# Designing a minibinder against phospholipase D

The surface covered by this binder is an exposed β-strand of the target, together with the hydrophobic side chains of neighbouring strands and helices. The target is a phospholipase D from Bacteria candidate phyla, possibly a single domain of it.

Target sequence: MTRRAAAWLGITAATVPVLLALTTAWGSHAAHPAPGNFSCPVAVRFSPHGGAESAVVDTLRQGRVRVRAAVYGLTSPVIEVTLKELAQAGVQVALKTDRNQSAGKDQSALLGRLRAAGVAVEVSQSRWLLHDKFAVVDSRWVITGSYNWTTSAERRNRENILIFDCPSLATLFEAEWESITPRRP

Starting binder, 66 residues: DDDDDDFEWFIVTFTLVPDGNGYTVRDASVSPRPDSDDDDDSDDDDEKRKKIAKAVIEAFATLRPH

Backbone model:
């Protein structure tokens, strides 16, 4: 079953979603946003060999304050270096990632190097997958899609990656990121 | 800088409707950036917009574990 999107061409500023987000913050838990309309600048890249890795790297490098990422697989050396450089420059870099993937030798070692560089790394303790592949940069840019942060995703798999320049959408993804908890007491 | 205009930007509009533990995307629509001379560039732009709309729908369908 295909979900059909109406083809409406819109030439509008994205200010309305910010106002809507403000109205939902006062009445309930932050993890339950209301339905919302979004109007966002968006770019797309594909893999293999379509600039997906560079899209991730270039967007992360925009970070001046904070990067929050939730990713299933992380073995890319280029993305590792990028995250380390951000942390060394004083950007608050925080990563949540999957339990089983992080038990693998390559990802485990990479996470150790990220921690040593000042990245806050949290490995999920849930038996269910953390299958996300997203990041939020400076509460403004959103990276998401099917693209794991791995060399497989860049060189072999057919993946897509979306870059949004959209503070209202970033608020939504940050709420999702914060809802990912390792385990309740 | 050689990365300043690396992205070709479009505008996506869509509605996210809460659906259990996640969201359903409704009414996704992709248009060129406003103003300037981007009104009829080609069939290539139309195909790019369709790919973006599909990718947006798929991205939110895959935010949750399956």
């Amino acid at each position: 079953m295909t979900r059909r999107a109406a083809a409406w061409l819109g030439i509008t500023a994205a200010t309305v979603p910010v106002l809507l987000a403000l109205t939902t913050a006062w009445g309930s838990h932050a993890a339950h946003p209301a339905p919302g309309n979004f109007s966002c600048p968006v770019a797309v890249r594909f893999s293999p060999h379509g600039g997906a890795e560079s899209a991730v790297v270039d967007t992360l490098r925009q970070g001046r304050v904070r990067v929050r990422a939730a990713v299933y697989g992380l073995t890319s050396p280029v993305i590792e270096v990028t995250l380390k450089e951000l942390a060394q420059a004083g950007v608050q870099v925080a990563l949540k990632t999957d339990r089983n993937q992080s038990a693998g030798k390559d990802q485990s070692a990479l996470l150790g190097r990220l921690r040593a560089a000042g990245v806050a790394v949290e490995v999920s303790q849930s038996r269910w997958l953390l299958h996300d592949k997203f990041a939020v940069v400076d509460s403004r840019w959103v990276i998401t899609g099917s693209y794991n942060w791995t060399t497989s995703a860049e060189r072999r798999n057919r993946e897509n990656i979306l870059i949004f320049d959209c503070p209202s959408l970033a608020t939504l993804f940050e709420a999702e990121w914060e809802s990912i908890t390792p385990r309740r007491p | 800088d050689d990365d300043d205009d690396d992205f070709e930007w479009f505008i996506v509009t869509f509605t996210l409707v809460p659906d259990g533990n996640g969201y359903t995307v409704r009414d996704a629509s992709v248009s060129p950036r406003p103003d300037s001379d981007d009104d009829d560039d080609s069939d290539d732009d139309d195909e790019k917009r369709k790919k973006i709309a599909k990718a947006v729908i798929e991205a939110f369908a895959t935010l949750r574990p399956h």

The binder's first strand pairs with the target's through backbone hydrogen bonds to G36, F38, C40 and V42. A binder loop precedes this strand, and a binder helix lies alongside it. All structures and effects described here come from computational prediction, so real binding may differ.

Each variant carries one edit to the binder and is compared with the incumbent, the best design so far.

## The paired strand and its surroundings

T13K changes a binder strand residue that rests against the target's S39. Predicted affinity is essentially unchanged. Lysine keeps the same contact, suggesting that this modest interaction does not depend on threonine's shape.

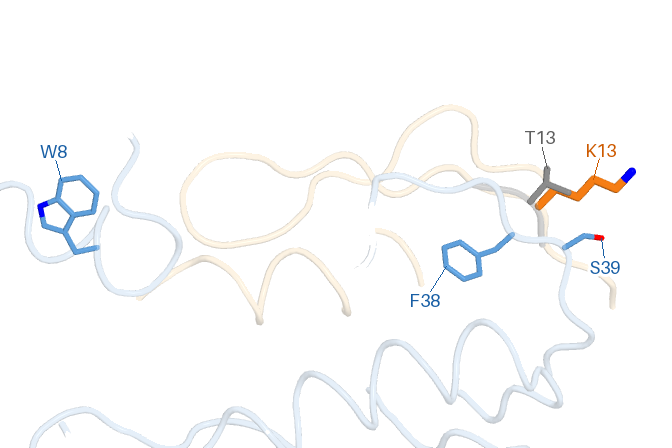
T13K near the target's W8, F38 and S39, with the old side chain gray, the new one orange and target residues blue. Each close-up shows one of several predicted models, with close polar atoms joined by dashes; the discussion ignores those that don't recur across predictions.

F60T replaces an aromatic ring in the binder's helix that contacts the target's L169 and F173. The edit is predicted to be harmless, though it brings no gain. Threonine only grazes L169, and the binder shifts position. The ring appears dispensable, perhaps because the shift compensates for its loss.

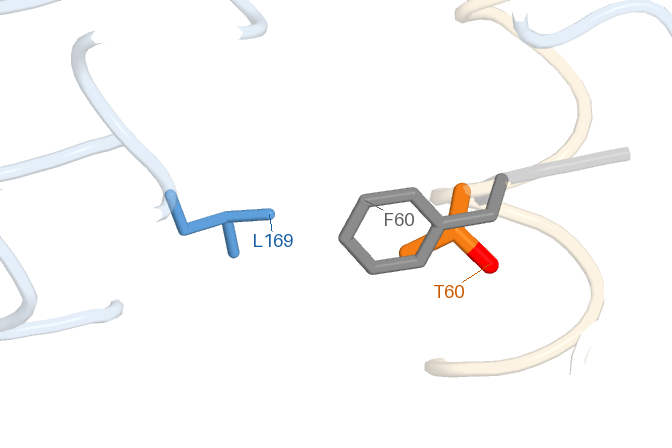
F60T beside the target's L169, with the old binder superimposed on the new pose.

W9P alters the loop just before the binder's strand, where tryptophan covers the target's P41, V42, A43, I163 and D165. Predicted affinity falls sharply. The variant has no reliable placement on the target, so its contacts are unknown. Proline offers far less surface and restricts the backbone, and either could explain the loss.

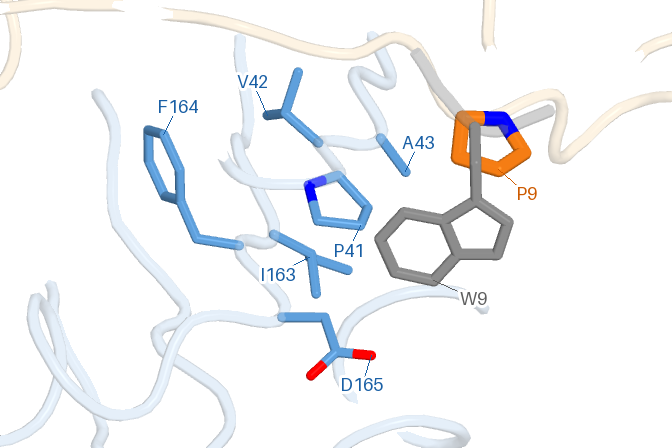
W9P with the target's P41, V42, A43, I163, F164 and D165.

## The helix and the loop beyond it

V56P edits a binder helix residue that meets the target's L162 and F164. This variant is predicted to bind much more weakly, and its position on the target is uncertain. Proline lacks the amide hydrogen needed for helical hydrogen bonding, so it probably distorts the helix.

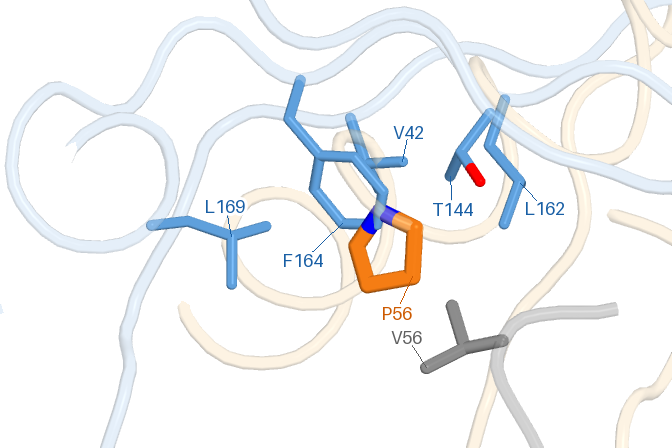
V56P superimposed on the earlier design's pose, near the target's V42, L162, F164 and L169.

Just beyond the binder's helix, L63T replaces a leucine that touches the target's F173. Predicted binding holds level. Threonine makes no lasting contact with the target, which implies that this leucine contributes little in the starting design.

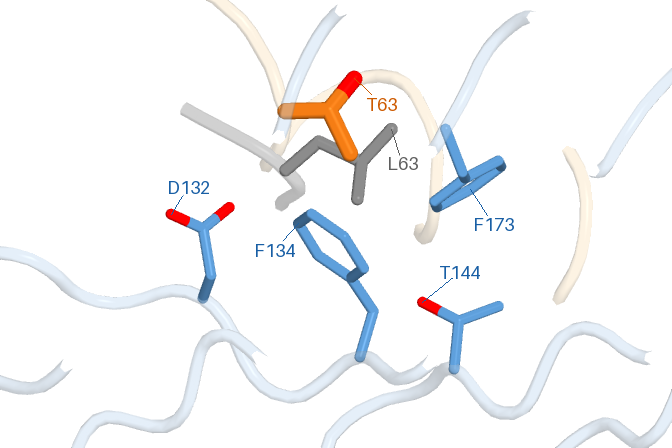
L63T near the target's D132, F134, T144 and F173.

I57K puts a charge in the binder's helix, in place of an isoleucine with no persistent target contact. The edit is predicted to boost binding. Lysine also stays clear of the target, and the binder's Y23 loses its contact with the target's L172, so the contacts do not explain the gain. Lysine's greater preference for helices and for water may play a part. This variant becomes the incumbent.

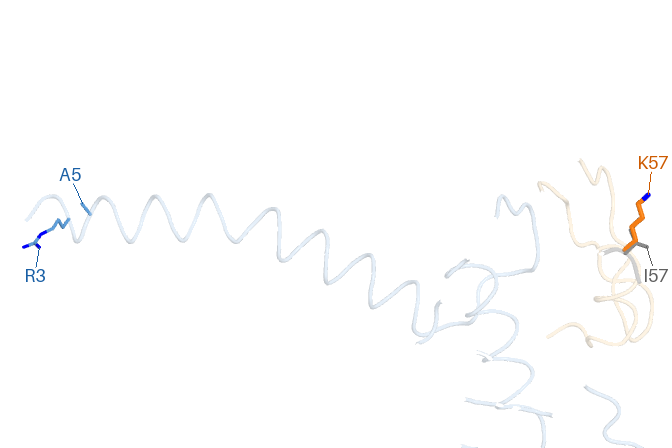
I57K with the target's R3 and A5.

I52W enlarges a binder helix residue that, in the starting design, sits against the target's V42 and V44. The change is predicted to be very harmful, and no dependable bound arrangement emerges. The indole ring is probably too bulky for the space between the helix and the target's strand.

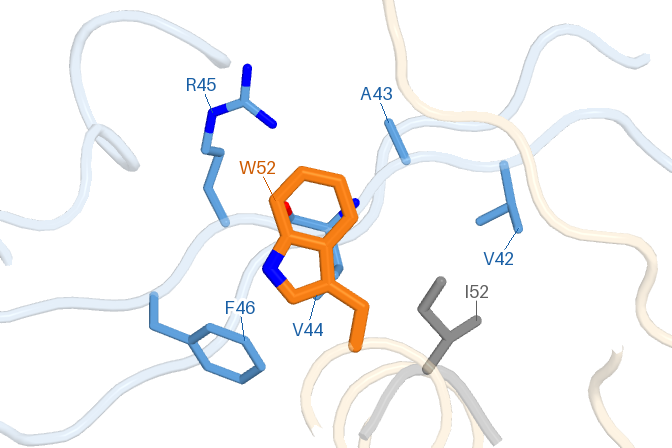
I52W superimposed on the earlier design's pose, beside the target's strand from V42 to F46.

## The N-terminal loop

D4V removes a charge from the binder's acidic N-terminal stretch, where the aspartate has no consistent target partner. Predicted affinity rises. Valine reaches the target's D58, Q62 and W141, and the binder's D3 and F7 now touch D58 too, although D3 brings like charges together. A nonpolar side chain probably settles beside W141 and the acidic D58 more readily than aspartate can. The new incumbent carries I57K and D4V.

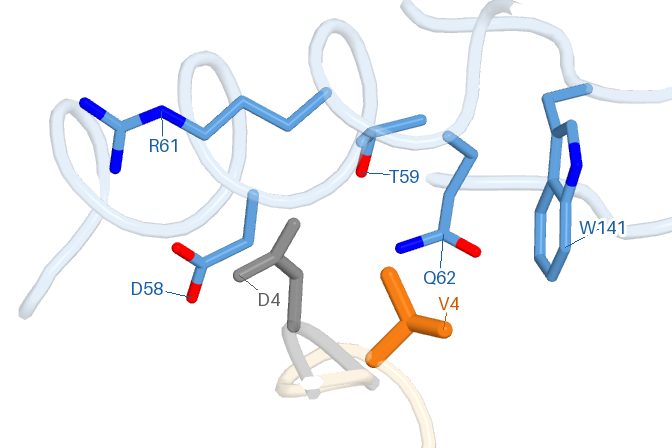
D4V among the target's D58, T59, R61, Q62 and W141.

V4L lengthens that binder valine, which touches the target's D58, Q62 and W141. The variant is predicted to bind about as tightly as the incumbent. Leucine keeps all three partners, while the binder's F7 loses contact with D58. The site seems to accept either aliphatic side chain, and valine stays.

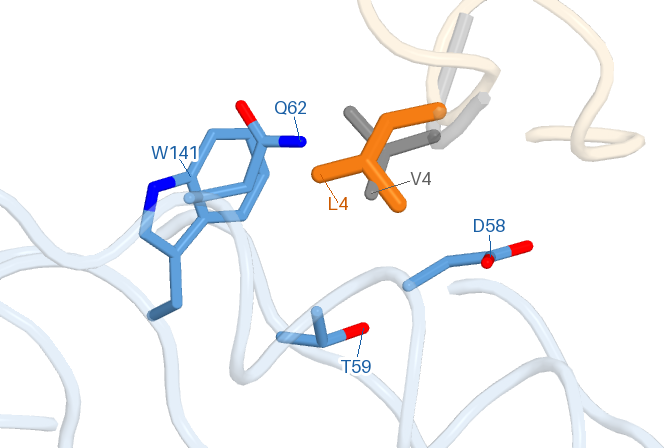
V4L beside the target's D58, T59, Q62 and W141.

W9V shrinks the binder's tryptophan, which now spans the target's P41, V42, A43, W141, I163 and D165. The edit is predicted to diminish binding greatly. Valine retains only P41. The binder's D3 also loses the target's D58 and its V4 loses Q62, although its F14 gains contacts with C40, F164 and L169. Since valine, without proline's backbone ring, is also costly, the area covered by tryptophan probably matters.

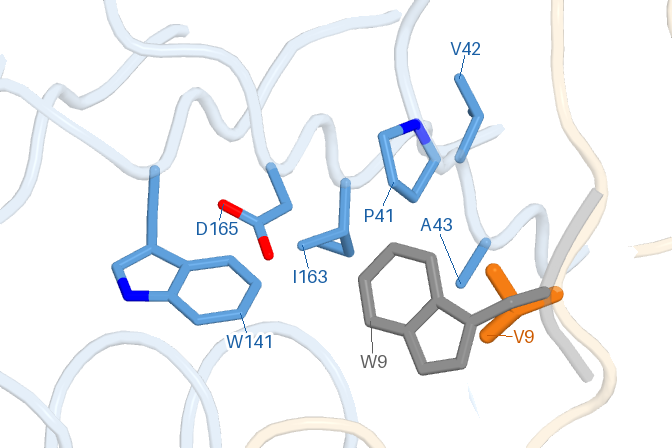
W9V with the target's P41, V42, A43, W141, I163 and D165.

F7L replaces a binder ring lying against the target's A43, R45, A55, D58 and I163. The edit is predicted to be neutral. Leucine keeps A43, R45 and I163, and the binder's V4 picks up the target's T59. Hydrophobic cover of the central part of this patch appears sufficient. The incumbent keeps F7.

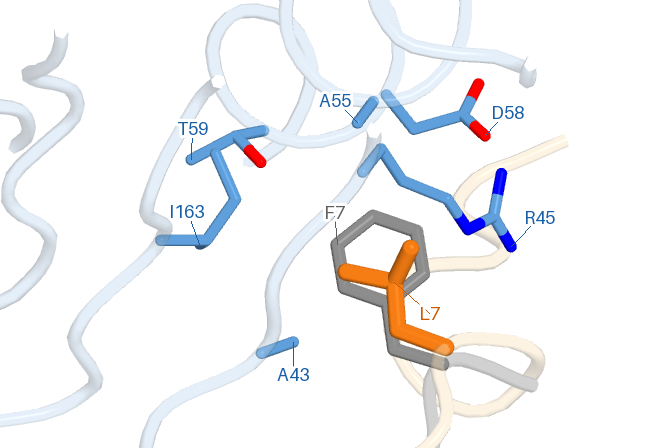
F7L near the target's A43, R45, A55, D58, T59 and I163.

## The C-terminal end of the helix

F60M exchanges the binder phenylalanine, now touching the target's L169, L172 and F173, for a flexible nonpolar chain. This variant is predicted to bind more tightly. Methionine keeps L169 and F173 and reaches F164 in place of L172. The binder's T62 gains the target's F134 and F173, while its L63 loses E176. Methionine may fit into a recess that the rigid ring and the short threonine both leave unfilled. F60M joins I57K and D4V in the incumbent.

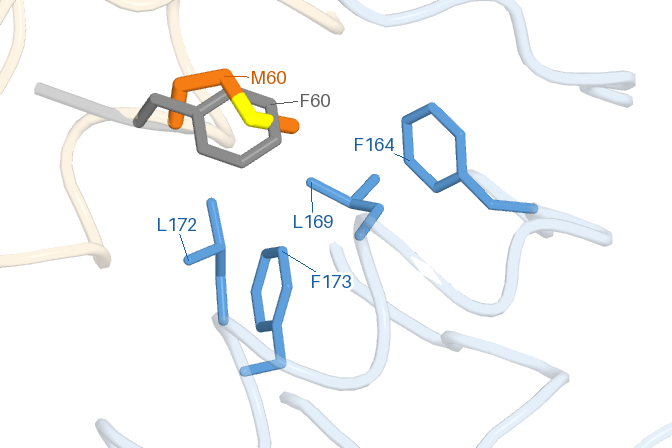
F60M among the target's F164, L169, L172 and F173.

## The loop and strand along the target's edge

F7E introduces a charge where the binder's ring meets the target's A43, R45, A55, D58 and I163. Predicted affinity falls. Glutamate touches only R45, without forming a salt bridge. The binder's V4 loses the target's Q62 and W141, though its V56 gains L162. Given that leucine is tolerated, the likely cause is the loss of nonpolar cover, perhaps worsened by the negative charge of the nearby D58.

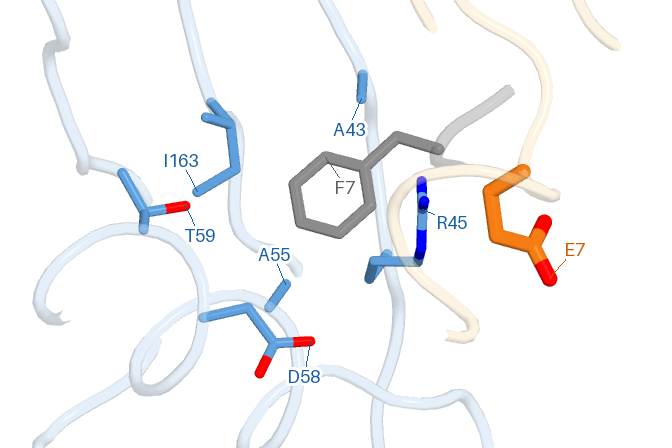
F7E near the target's A43, R45, A55, D58, T59 and I163.

V12L extends a binder strand residue that hydrogen-bonds to the backbone of the target's C40 and nestles against C40, V42 and F164. The edit is predicted to be harmful. The hydrogen bond survives, but the packing against C40 goes, as does the contact between the binder's V56 and the target's F164. Valine's compact, β-branched shape probably suits both the strand and this confined space better.

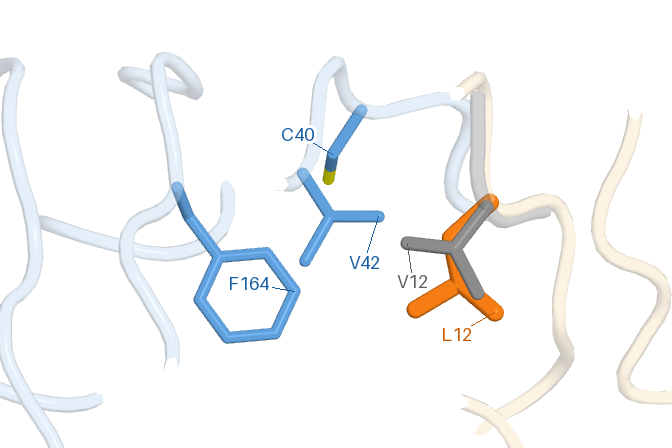
V12L beside the target's C40, V42 and F164.

W9I places isoleucine where the binder's tryptophan covers the target's P41, V42, A43, W141, I163 and D165. The variant is predicted to bind more weakly. Only P41 remains in contact, and the binder's V4 loses the target's D58, Q62 and W141. As with valine, hydrophobicity alone seems unable to replace the broad indole ring, which may also help hold the preceding loop in place.

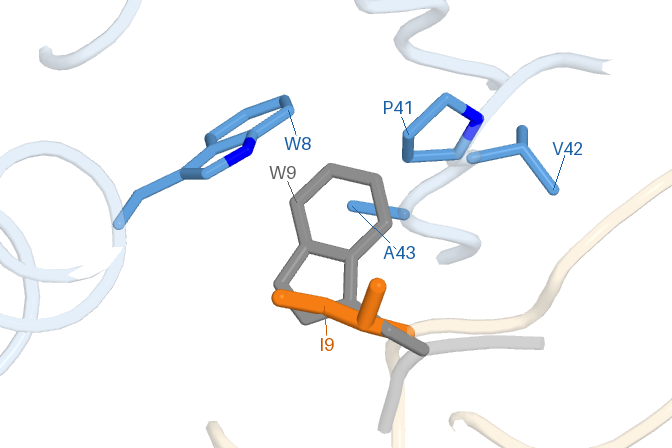
W9I near the target's W8, P41, V42 and A43, with the old binder superimposed on the new pose.

## The resulting interface

The best design carries D4V, I57K and F60M. It is predicted to bind far more tightly than the starting design, and its interface is modelled with confidence.

Final binder: DDDVDDFEWFIVTFTLVPDGNGYTVRDASVSPRPDSDDDDDSDDDDEKRKKIAKAVKEAMATLRPH

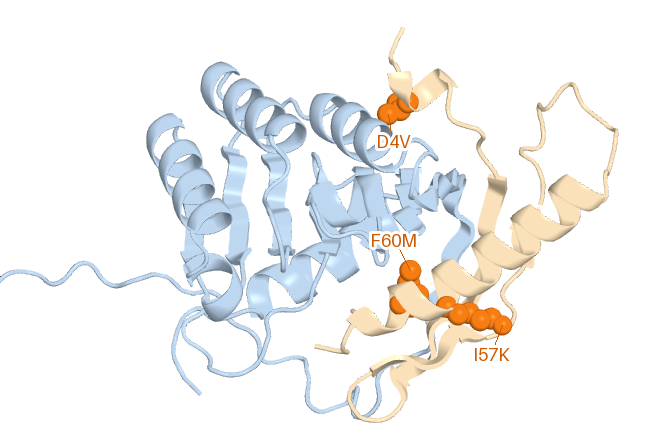
The final complex, with the target pale blue, the binder pale orange and side chains that differ from the start as orange spheres.

## What the target asks of a binder

The predictions favor a binder strand paired with the target's backbone from G36 to V42, supported by well-fitted hydrophobic side chains. In the binder's loop, W9 outperforms every replacement tried, probably by spanning the patch from P41 to I163. Binder position 7 suits phenylalanine or leucine over the target's A43 and I163, and position 4 suits valine or leucine beside the target's W141.

In the binder's strand, the compact V12 is favored against the target's C40, V42 and F164. Along the binder's helix, the predictions support keeping I52 and V56, with methionine at 60 facing the target's F164, L169 and F173, and lysine at 57 for reasons the contacts leave open. Binder positions 13 and 63 tolerate the polar replacements tried on the starting design.

The changes to avoid in the binder, on these predictions, are small side chains at position 9, acidic ones at 4 and 7, extra bulk at 12 and 52, and proline at 56.